A protein surface that mixes charged and nonpolar side chains poses a double problem: a binder must cover the hydrocarbon while replacing the water it strips from polar groups. The site studied here, on the protein GrpE from Actinomycetes, presented such a mixture across helices and loops. A nanobody was varied against it by a script, each mutant being built on and compared with the best design so far, called the baseline. All structures were modeled, so every effect on binding is a prediction, not a measurement.

Target sequence: MDNLRKRYARELDRERAAERSRVAGAWLPVVDNLERAIGHAGDRSDAVIEGVRSILENALQVLEQLGFPRDAEAGVPFDPGRHEVVSVVDHPDSAPGTVLEVLRPGYGEGSRQLRPAAVVVSRRGE

Starting nanobody: QVQLQESGGGLVQPGGSLRLSCAASGTSSPISSMGWYRQAPGKERELVASIRSSGSTRYAESVEGRFTISRDNVKNTLYLQMNSLKPEDTAMYYCRDDLFQSWGQGTQVTVSS

The predicted pose of the binder on its target:
């Protein structure tokens, strides 16, 4: 009885975590489109654009609170658990494998990663 | 639009301290990740420290234990306390708002005798 209850509890926890990730992941295209809309607005700061920015900030905070923080850090060593390389560029004075630019943000971390950040990394010129 | 302005740079001797400030202005308070970056001549801009909306922080290995990132949400200001400064810390320092993809103009930190 106790072994079956422990096994059932672990299976429920795993299923809940998997469902949370699936649902959050399904929202990422919506979040990406909000970011794209803000990027297209340029210098506009009217009430509609400010409202969209506020919505995006709230969505990102909700994702972080659920365990899926946005990853757009640059200047860090490349980590295949966090990043997906899109291109490599020569940089004579950079340490090899440094993230130079984040082209698309990642979400989540560790075993709860929804997607890696898409990055440009340095290639060392010795 | 978020506009960022760094201040607090200057010339300091090795072992000294500086506190950088980044004033954020705009119609909304930043809630996302913010970070301090630096760029030495001939090198790429690199992350020095970051802070998430939750208050969680990260540091480059080269500054961990010496630098402290923090922010004041009332003043909309990001800080970098830099202690035990070394000549290797000489660089132009920039703050960045990851959400709005905004950069400041930078503040120069020079560590030499």
């Amino acid at each position: 009885m106790d072994n079956l209850r422990k096994r059932y509890a672990r299976e429920l926890d795993r299923e809940r975590a998997a469902e949370r990730s699936r649902v959050a992941g399904a929202w990422l295209p919506v979040v990406d489109n909000l970011e794209r809309a803000i990027g297209h607005a340029g210098d506009r700061s009217d009430a509609v654009i400010e409202g969209v920015r506020s919505i995006l900030e709230n969505a990102l905070q909700v994702l972080e609170q659920l365990g899926f923080p946005r990853d757009a850090e640059a200047g860090v060593p490349f980590d295949p658990g966090r990043h997906e390389v899109v291109s490599v560029v020569d940089h004579p004075d950079s340490a090899p494998g440094t993230v130079l630019e984040v082209l698309r943000p990642g979400y989540g971390e560790g075993s709860r990663q929804l997607r890696p950040a898409a990055v440009v990394v340095s290639r060392r010129g010795e | 639009q978020v506009q960022l302005q760094e201040s607090g740079g200057g010339l300091v001797q090795p072992g000294g301290s500086l506190r950088l400030s980044c004033a954020a202005s705009g119609t909304s308070s930043p809630i996302s990740s913010m970070g301090w970056y630096r760029q030495a001549p001939g090198k790429e801009r690199e992350l020095v420290a970051s802070i998430r909306s939750s208050g969680s922080t990260r540091y480059a290995e080269s500054v961990e234990g010496r630098f402290t990132i923090s922010r004041d949400n009332v003043k909309n200001t990001l800080y970098l306390q830099m202690n035990s400064l070394k000549p290797e810390d000489t660089a132009m320092y920039y703050c960045r708002d990851d959400l709005f993809q905004s950069w400041g103009q930078g503040t120069q930190v020079t560590v030499s005798s």

Numbering is sequential along each chain, not by an antibody scheme, and all swaps were in the binder.

## Mutant 1: positions 31, 52 and 96

The swaps p.Ile31Val, p.Arg52Lys and p.Arg96Ala fell in the binding loops CDR1, CDR2 and CDR3, respectively. Ile31 had grazed target Glu57, Arg52 had lain against target Glu64 and Pro69 while pairing with Glu109, and Arg96 had hydrogen-bonded to the backbone of target Ala72. The mutant ranked far lower and could not be placed reliably. Losing the arginines' guanidinium groups may have been responsible, although no swap was isolated.

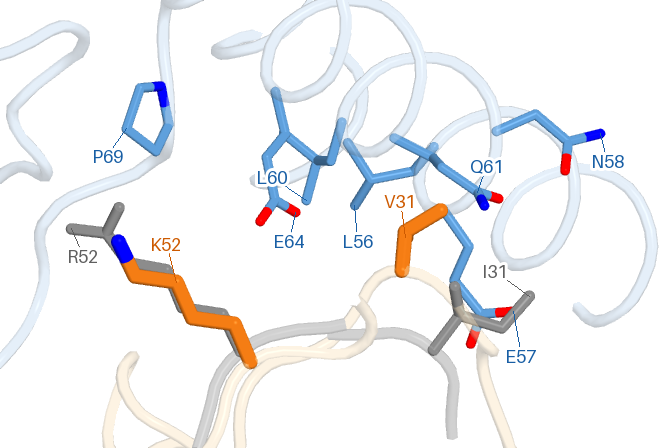
The swaps p.Arg52Lys and p.Ile31Val are overlaid on the earlier pose, with old side chains gray, new ones orange, and target residues, including Glu57, Glu64 and Pro69, blue. Dashes in these pictures mark polar contacts in a single prediction; only those that persist from model to model count as bonds in the text.

## Mutant 2: position 101

In CDR3, p.Gln101Arg replaced a glutamine that had no stable target contact. The swap was predicted to improve binding and entered the baseline. Arg101 found no lasting partner either, while binder Arg52 lost its salt bridge to target Glu109 and binder Arg96 its bond to target Ala72. Added positive charge may have suited the site's many glutamates, but the contacts did not explain the gain.

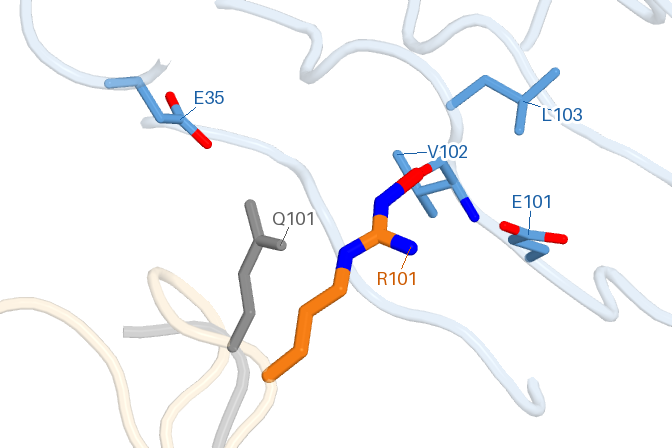
The swap p.Gln101Arg is shown with target Glu35, Glu101, Val102 and Leu103.

## Mutant 3: position 30

The CDR1 proline removed by p.Pro30Ser had lightly touched target Glu57 and Gln61. This mutant ranked lower. Ser30 held no persistent contact, and binder Arg52 gave up packing against target Glu64 while regaining Glu109. Proline restricts the backbone, so its removal may have loosened the loop.

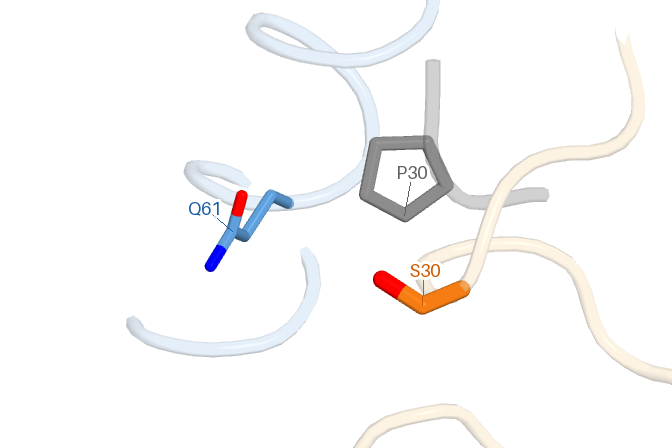
The swap p.Pro30Ser appears beside target Gln61.

## Mutant 4: position 27

With p.Thr27Lys, a positive charge replaced a CDR1 threonine that lacked a regular partner. The swap was expected to reduce affinity. Lysine also stayed unengaged, and binder Arg52 again traded packing against target Glu64 for a salt bridge to Glu109, suggesting an indirect cost.

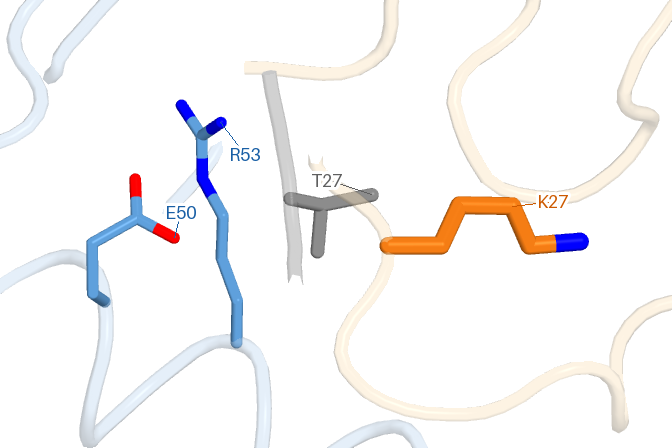
The swap p.Thr27Lys is drawn with target Glu50 and Arg53.

## Mutant 5: positions 26, 54 and 99

This mutant combined p.Gly26Val in CDR1, p.Ser54Thr in CDR2 and p.Leu99Pro in CDR3. Gly26 had brushed target Glu50, Ser54 had hydrogen-bonded to target Glu64, and Leu99 had rested against target Glu35, Leu56, Leu60 and Arg70. Together the swaps were predicted to impair binding.

Val26 had no stable contact, Thr54 touched Glu64 without the hydrogen bond, and Pro99 retained only the target leucines. Binder Arg101 also approached the like-charged target Arg70. Any of these changes could have outweighed the contacts gained elsewhere.

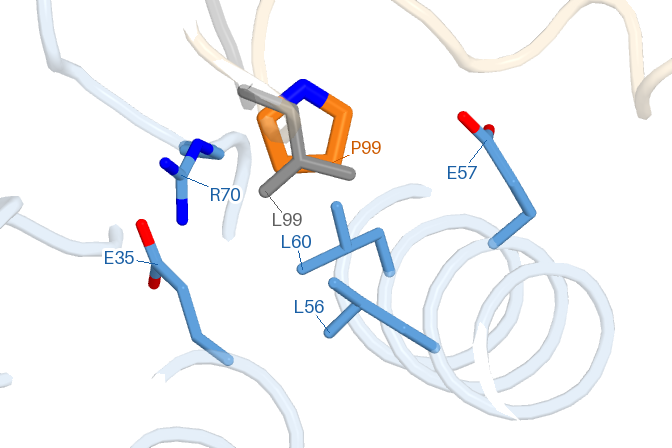
The swap p.Leu99Pro is shown among target Glu35, Leu56, Leu60 and Arg70.

## Mutant 6: position 33

The swap p.Ser33Thr added a methyl group to a CDR1 residue with no sustained target contact. It ranked lower than the baseline. Thr33 remained unengaged; binder Ser29 and Ile31 gained contacts with target Glu57, but binder Arg52 no longer packed against target Glu64. The branched side chain may have shifted the neighboring loops.

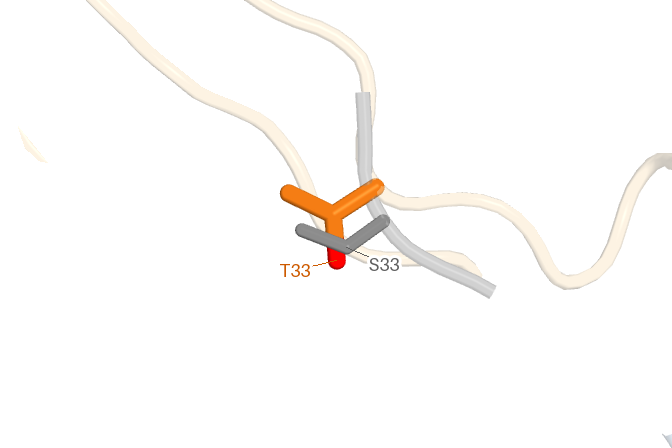
The swap p.Ser33Thr is shown with no target residue near enough to draw.

## Mutant 7: positions 52, 58 and 96

Three arginines were replaced by p.Arg52Gly, p.Arg58Lys and p.Arg96Lys. Arg52 had contacted target Glu64, Pro69 and the Arg70 backbone. Arg58, also in CDR2, had formed salt bridges with target Glu73 and Glu109 near Arg82, whereas Arg96 had no steady partner. A large reduction in affinity was expected, and no trustworthy pose emerged. Glycine lacks a side chain and lysine offers fewer hydrogen bonds than arginine, so the polar network of CDR2 plausibly suffered.

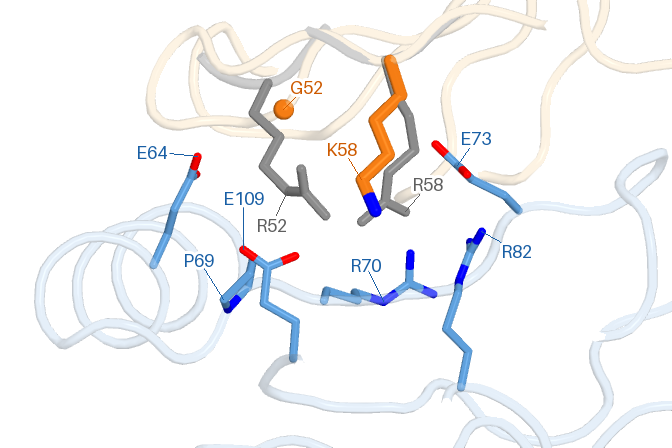
The swaps p.Arg58Lys and p.Arg52Gly are laid onto the earlier pose near target Glu64, Pro69, Glu73 and Glu109.

## Mutant 8: positions 28, 31 and 52

Here p.Ser28His and p.Ile31Lys in CDR1 accompanied p.Arg52Gly. Ser28 had been free of lasting contacts, Ile31 had skimmed target Glu57, and Arg52 had met target Glu64, Pro69 and Arg70. The combination ranked far lower, with its placement uncertain. Removal of Arg52 was again a likely contributor, though the CDR1 swaps could not be excluded.

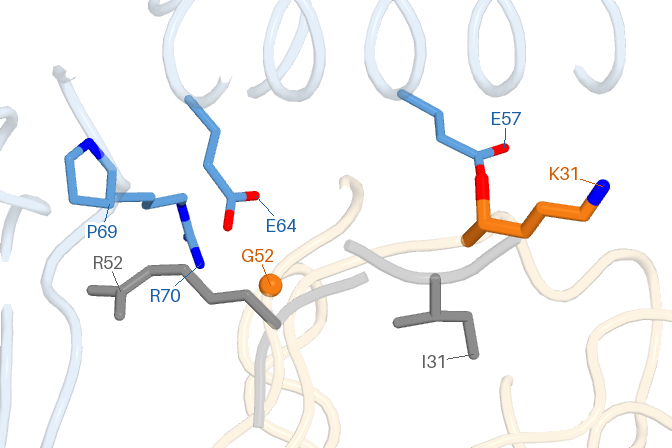
The swaps p.Arg52Gly and p.Ile31Lys appear with target Glu57, Glu64, Pro69 and Arg70.

## Mutant 9: positions 58, 96 and 100

The swaps were p.Arg58Tyr, p.Arg96Phe and p.Phe100Asp. Arg58 had paired with target Glu73 and Glu109, Arg96 had been unengaged, and Phe100 in CDR3 had leaned on target Ile38, Arg53 and Leu56. The set was predicted to impair binding severely and gave no dependable complex. It removed a charge facing glutamates and put a carboxylate at a largely nonpolar patch, either of which could have been costly.

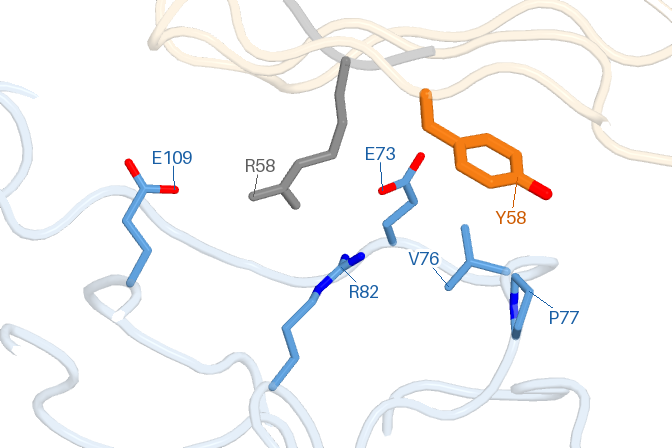
The swap p.Arg58Tyr is drawn with target Glu73, Val76, Arg82 and Glu109.

## Mutant 10: position 31

On its own, p.Ile31His replaced the isoleucine that had grazed target Glu57. Affinity was expected to fall. His31 settled against target Gln61, but binder Leu47, in the framework, lost its packing against target Glu73 and its backbone hydrogen bond with Gly75. Binder Arg52 left target Glu64 for Glu109, nearing the like-charged Arg82. The local gain apparently came at the expense of the wider fit.

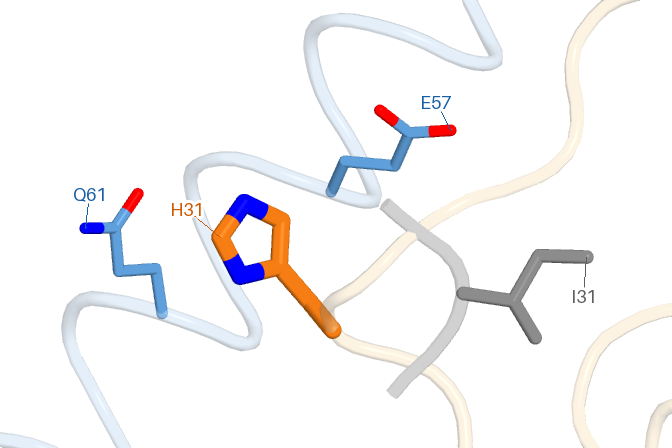
The swap p.Ile31His is shown with target Glu57 and Gln61, the old binder laid onto the new pose.

## Mutant 11: positions 31, 98 and 100

This mutant joined p.Ile31Gly to the CDR3 swaps p.Asp98Ile and p.Phe100Trp. Ile31 had only brushed target Glu57, as Asp98 had target Arg70, Ala72 and Glu73, while Phe100 had covered target Ile38, Arg53 and Leu56. It ranked far higher, and all three swaps were carried forward.

Trp100 kept the phenylalanine's contacts and added packing and a hydrogen bond to target Glu57, consistent with the larger ring and NH donor of indole. Ile98 packed against target Ala72, and Gly31 lightly met target Gln61. Elsewhere, binder Tyr37 bonded to the backbone of target Ala74, binder Ser29 reached Glu57, and binder Arg52 regained target Glu109. A closer CDR3 fit with less negative charge was a plausible cause, but credit could not be divided among the swaps.

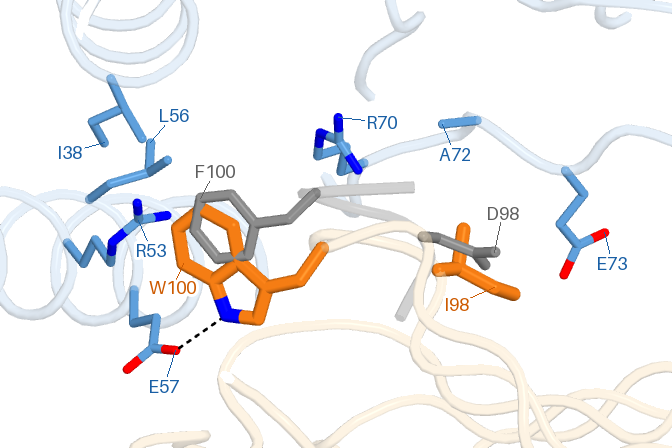
The swaps p.Phe100Trp and p.Asp98Ile appear among target Ile38, Arg53, Leu56, Glu57 and Ala72.

## Mutant 12: positions 30, 53 and 54

The swaps p.Pro30His, p.Ser53Thr and p.Ser54Asp altered a proline now without a stable contact and two CDR2 serines that had hydrogen-bonded to target Glu64. They were expected to reduce affinity sharply, and the pose was unresolved. Aspartate would have set one carboxylate against another, a likely penalty that was not tested alone.

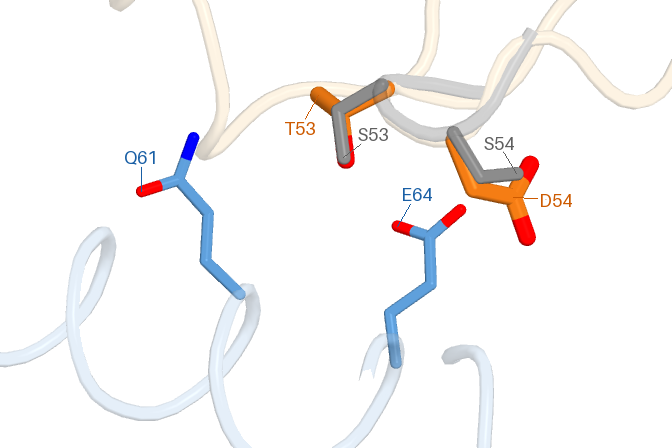
The swaps p.Ser54Asp and p.Ser53Thr are overlaid on the earlier pose beside target Gln61 and Glu64.

## Mutant 13: positions 27, 30 and 56

In CDR1, p.Thr27Tyr and p.Pro30Asn were combined with p.Ser56Ala in CDR2. Of the old residues, only Thr27 had a steady contact, a hydrogen bond to target Glu50. The mutant was predicted to improve binding and became the baseline.

Tyr27 and Asn30 found no regular partners, and Ala56 just reached target Glu64. Binder Arg52 gained a salt bridge to that glutamate, which lost its hydrogen bonds with binder Ser53 and the Ser54 backbone; binder Ser29 also left target Glu57. The new ion pair may have outweighed these losses, though which swap produced it was unknown.

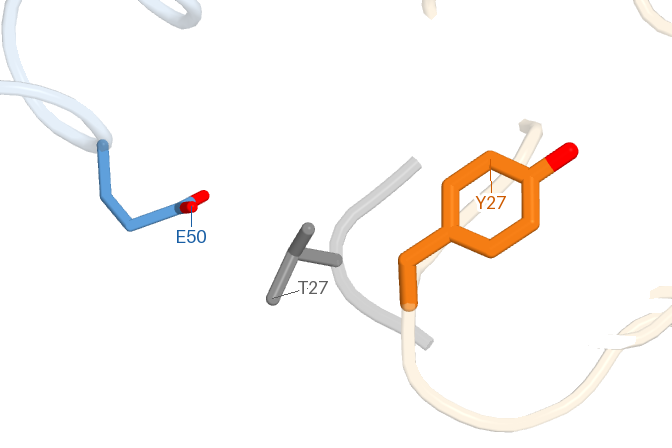
The swap p.Thr27Tyr is shown with target Glu50.

## Mutant 14: position 58

The single swap p.Arg58Asn removed the arginine that had bridged target Glu73 and Glu109 while lying against Arg82. The result ranked far lower and had no reliable pose. Short and neutral, asparagine presumably could neither span the glutamates nor offset their charge.

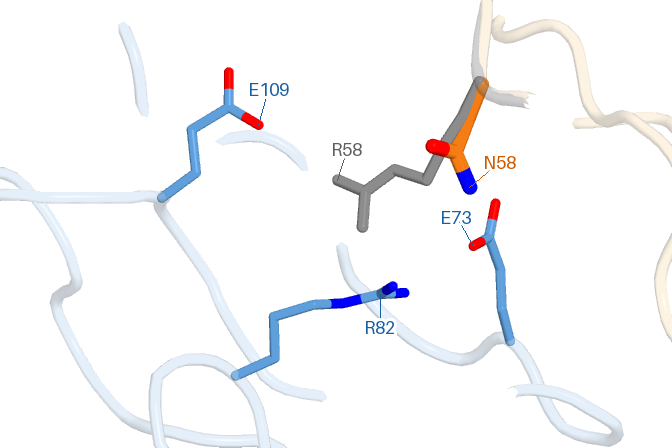
The swap p.Arg58Asn is laid onto the earlier pose with target Glu73, Arg82 and Glu109.

## Mutant 15: position 52

Before p.Arg52Gln, the arginine had packed against target Glu64 and Pro69 and formed a salt bridge with the former. This swap alone was predicted to impair binding greatly, leaving the binder's placement in doubt. Lost charge probably mattered, and the earlier lysine mutant, though confounded by other swaps, suggested that arginine's reach and shape did too.

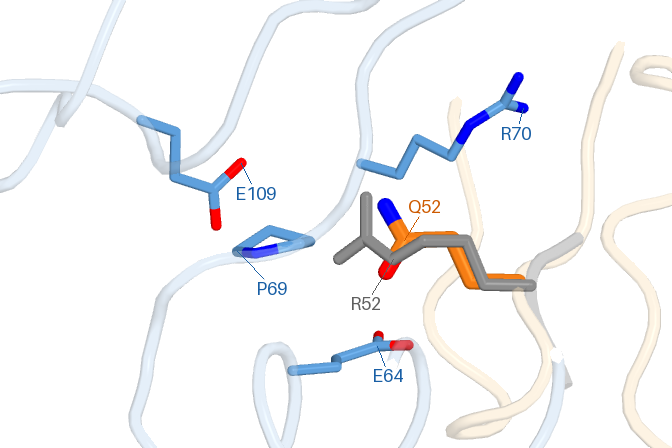
The swap p.Arg52Gln is overlaid on the earlier pose near target Glu64, Pro69, Arg70 and Glu109.

## Mutant 16: positions 52, 54 and 99

The swaps p.Arg52Tyr, p.Ser54Lys and p.Leu99Ile came together. Arg52 had engaged target Glu64 and Pro69, Ser54 had hydrogen-bonded to the same glutamate, and Leu99 had rested on target Leu60 and Arg70. Affinity was expected to drop steeply, and no convincing complex was obtained. Losing Arg52 could have sufficed, so little could be inferred about the other swaps.

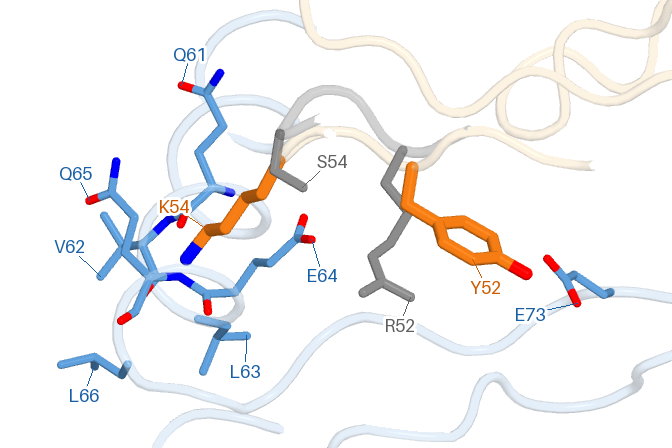
The swaps p.Arg52Tyr and p.Ser54Lys are placed on the earlier pose with target Gln61, Glu64, Gln65 and Glu73.

## The resulting design and its interface

Mutant 13 was the best design overall and ranked far higher than the start, with a confidently modeled interface. It carried p.Thr27Tyr, p.Pro30Asn, p.Ile31Gly, p.Ser56Ala, p.Asp98Ile, p.Phe100Trp and p.Gln101Arg.

Final nanobody: QVQLQESGGGLVQPGGSLRLSCAASGYSSNGSSMGWYRQAPGKERELVASIRSSGATRYAESVEGRFTISRDNVKNTLYLQMNSLKPEDTAMYYCRDILWRSWGQGTQVTVSS

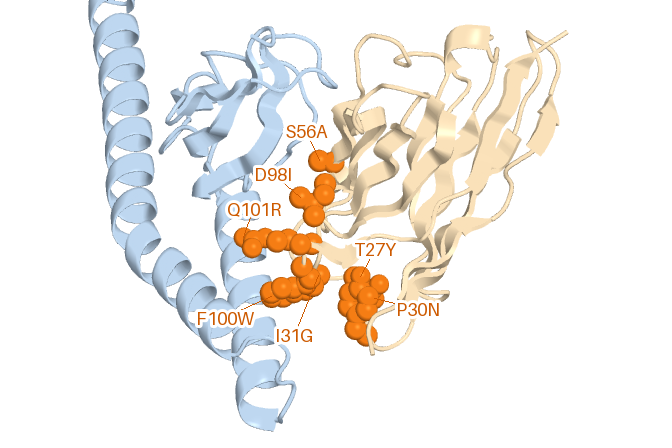
The whole final complex is shown with the target pale blue, the binder pale orange, and side chains that differ from the start as orange spheres.

The predictions favored a CDR2 that met the target's glutamates with arginines and a small hydrogen-bond donor: Arg52 and Ser54 at target Glu64, and Arg58 at target Glu73 and Glu109. The arginines had the firmest support, since each was replaced alone. In CDR3, combined swaps favored nonpolar bulk, with Ile98 on target Ala72, Leu99 on target Leu60 and Arg70, and Trp100 over target Ile38, Arg53 and Leu56 while bonding to Glu57. Binder framework residues Tyr37, Glu44 and Leu47, never varied, bonded to the backbone of target loops.

The predictions disfavored replacing either CDR2 arginine and, less certainly, placing aspartate at binder position 54 or 100 or proline at 99. Every lone CDR1 swap ranked lower and cost binder Arg52 its packing against target Glu64, so the models favored changes at the periphery only where that contact survived.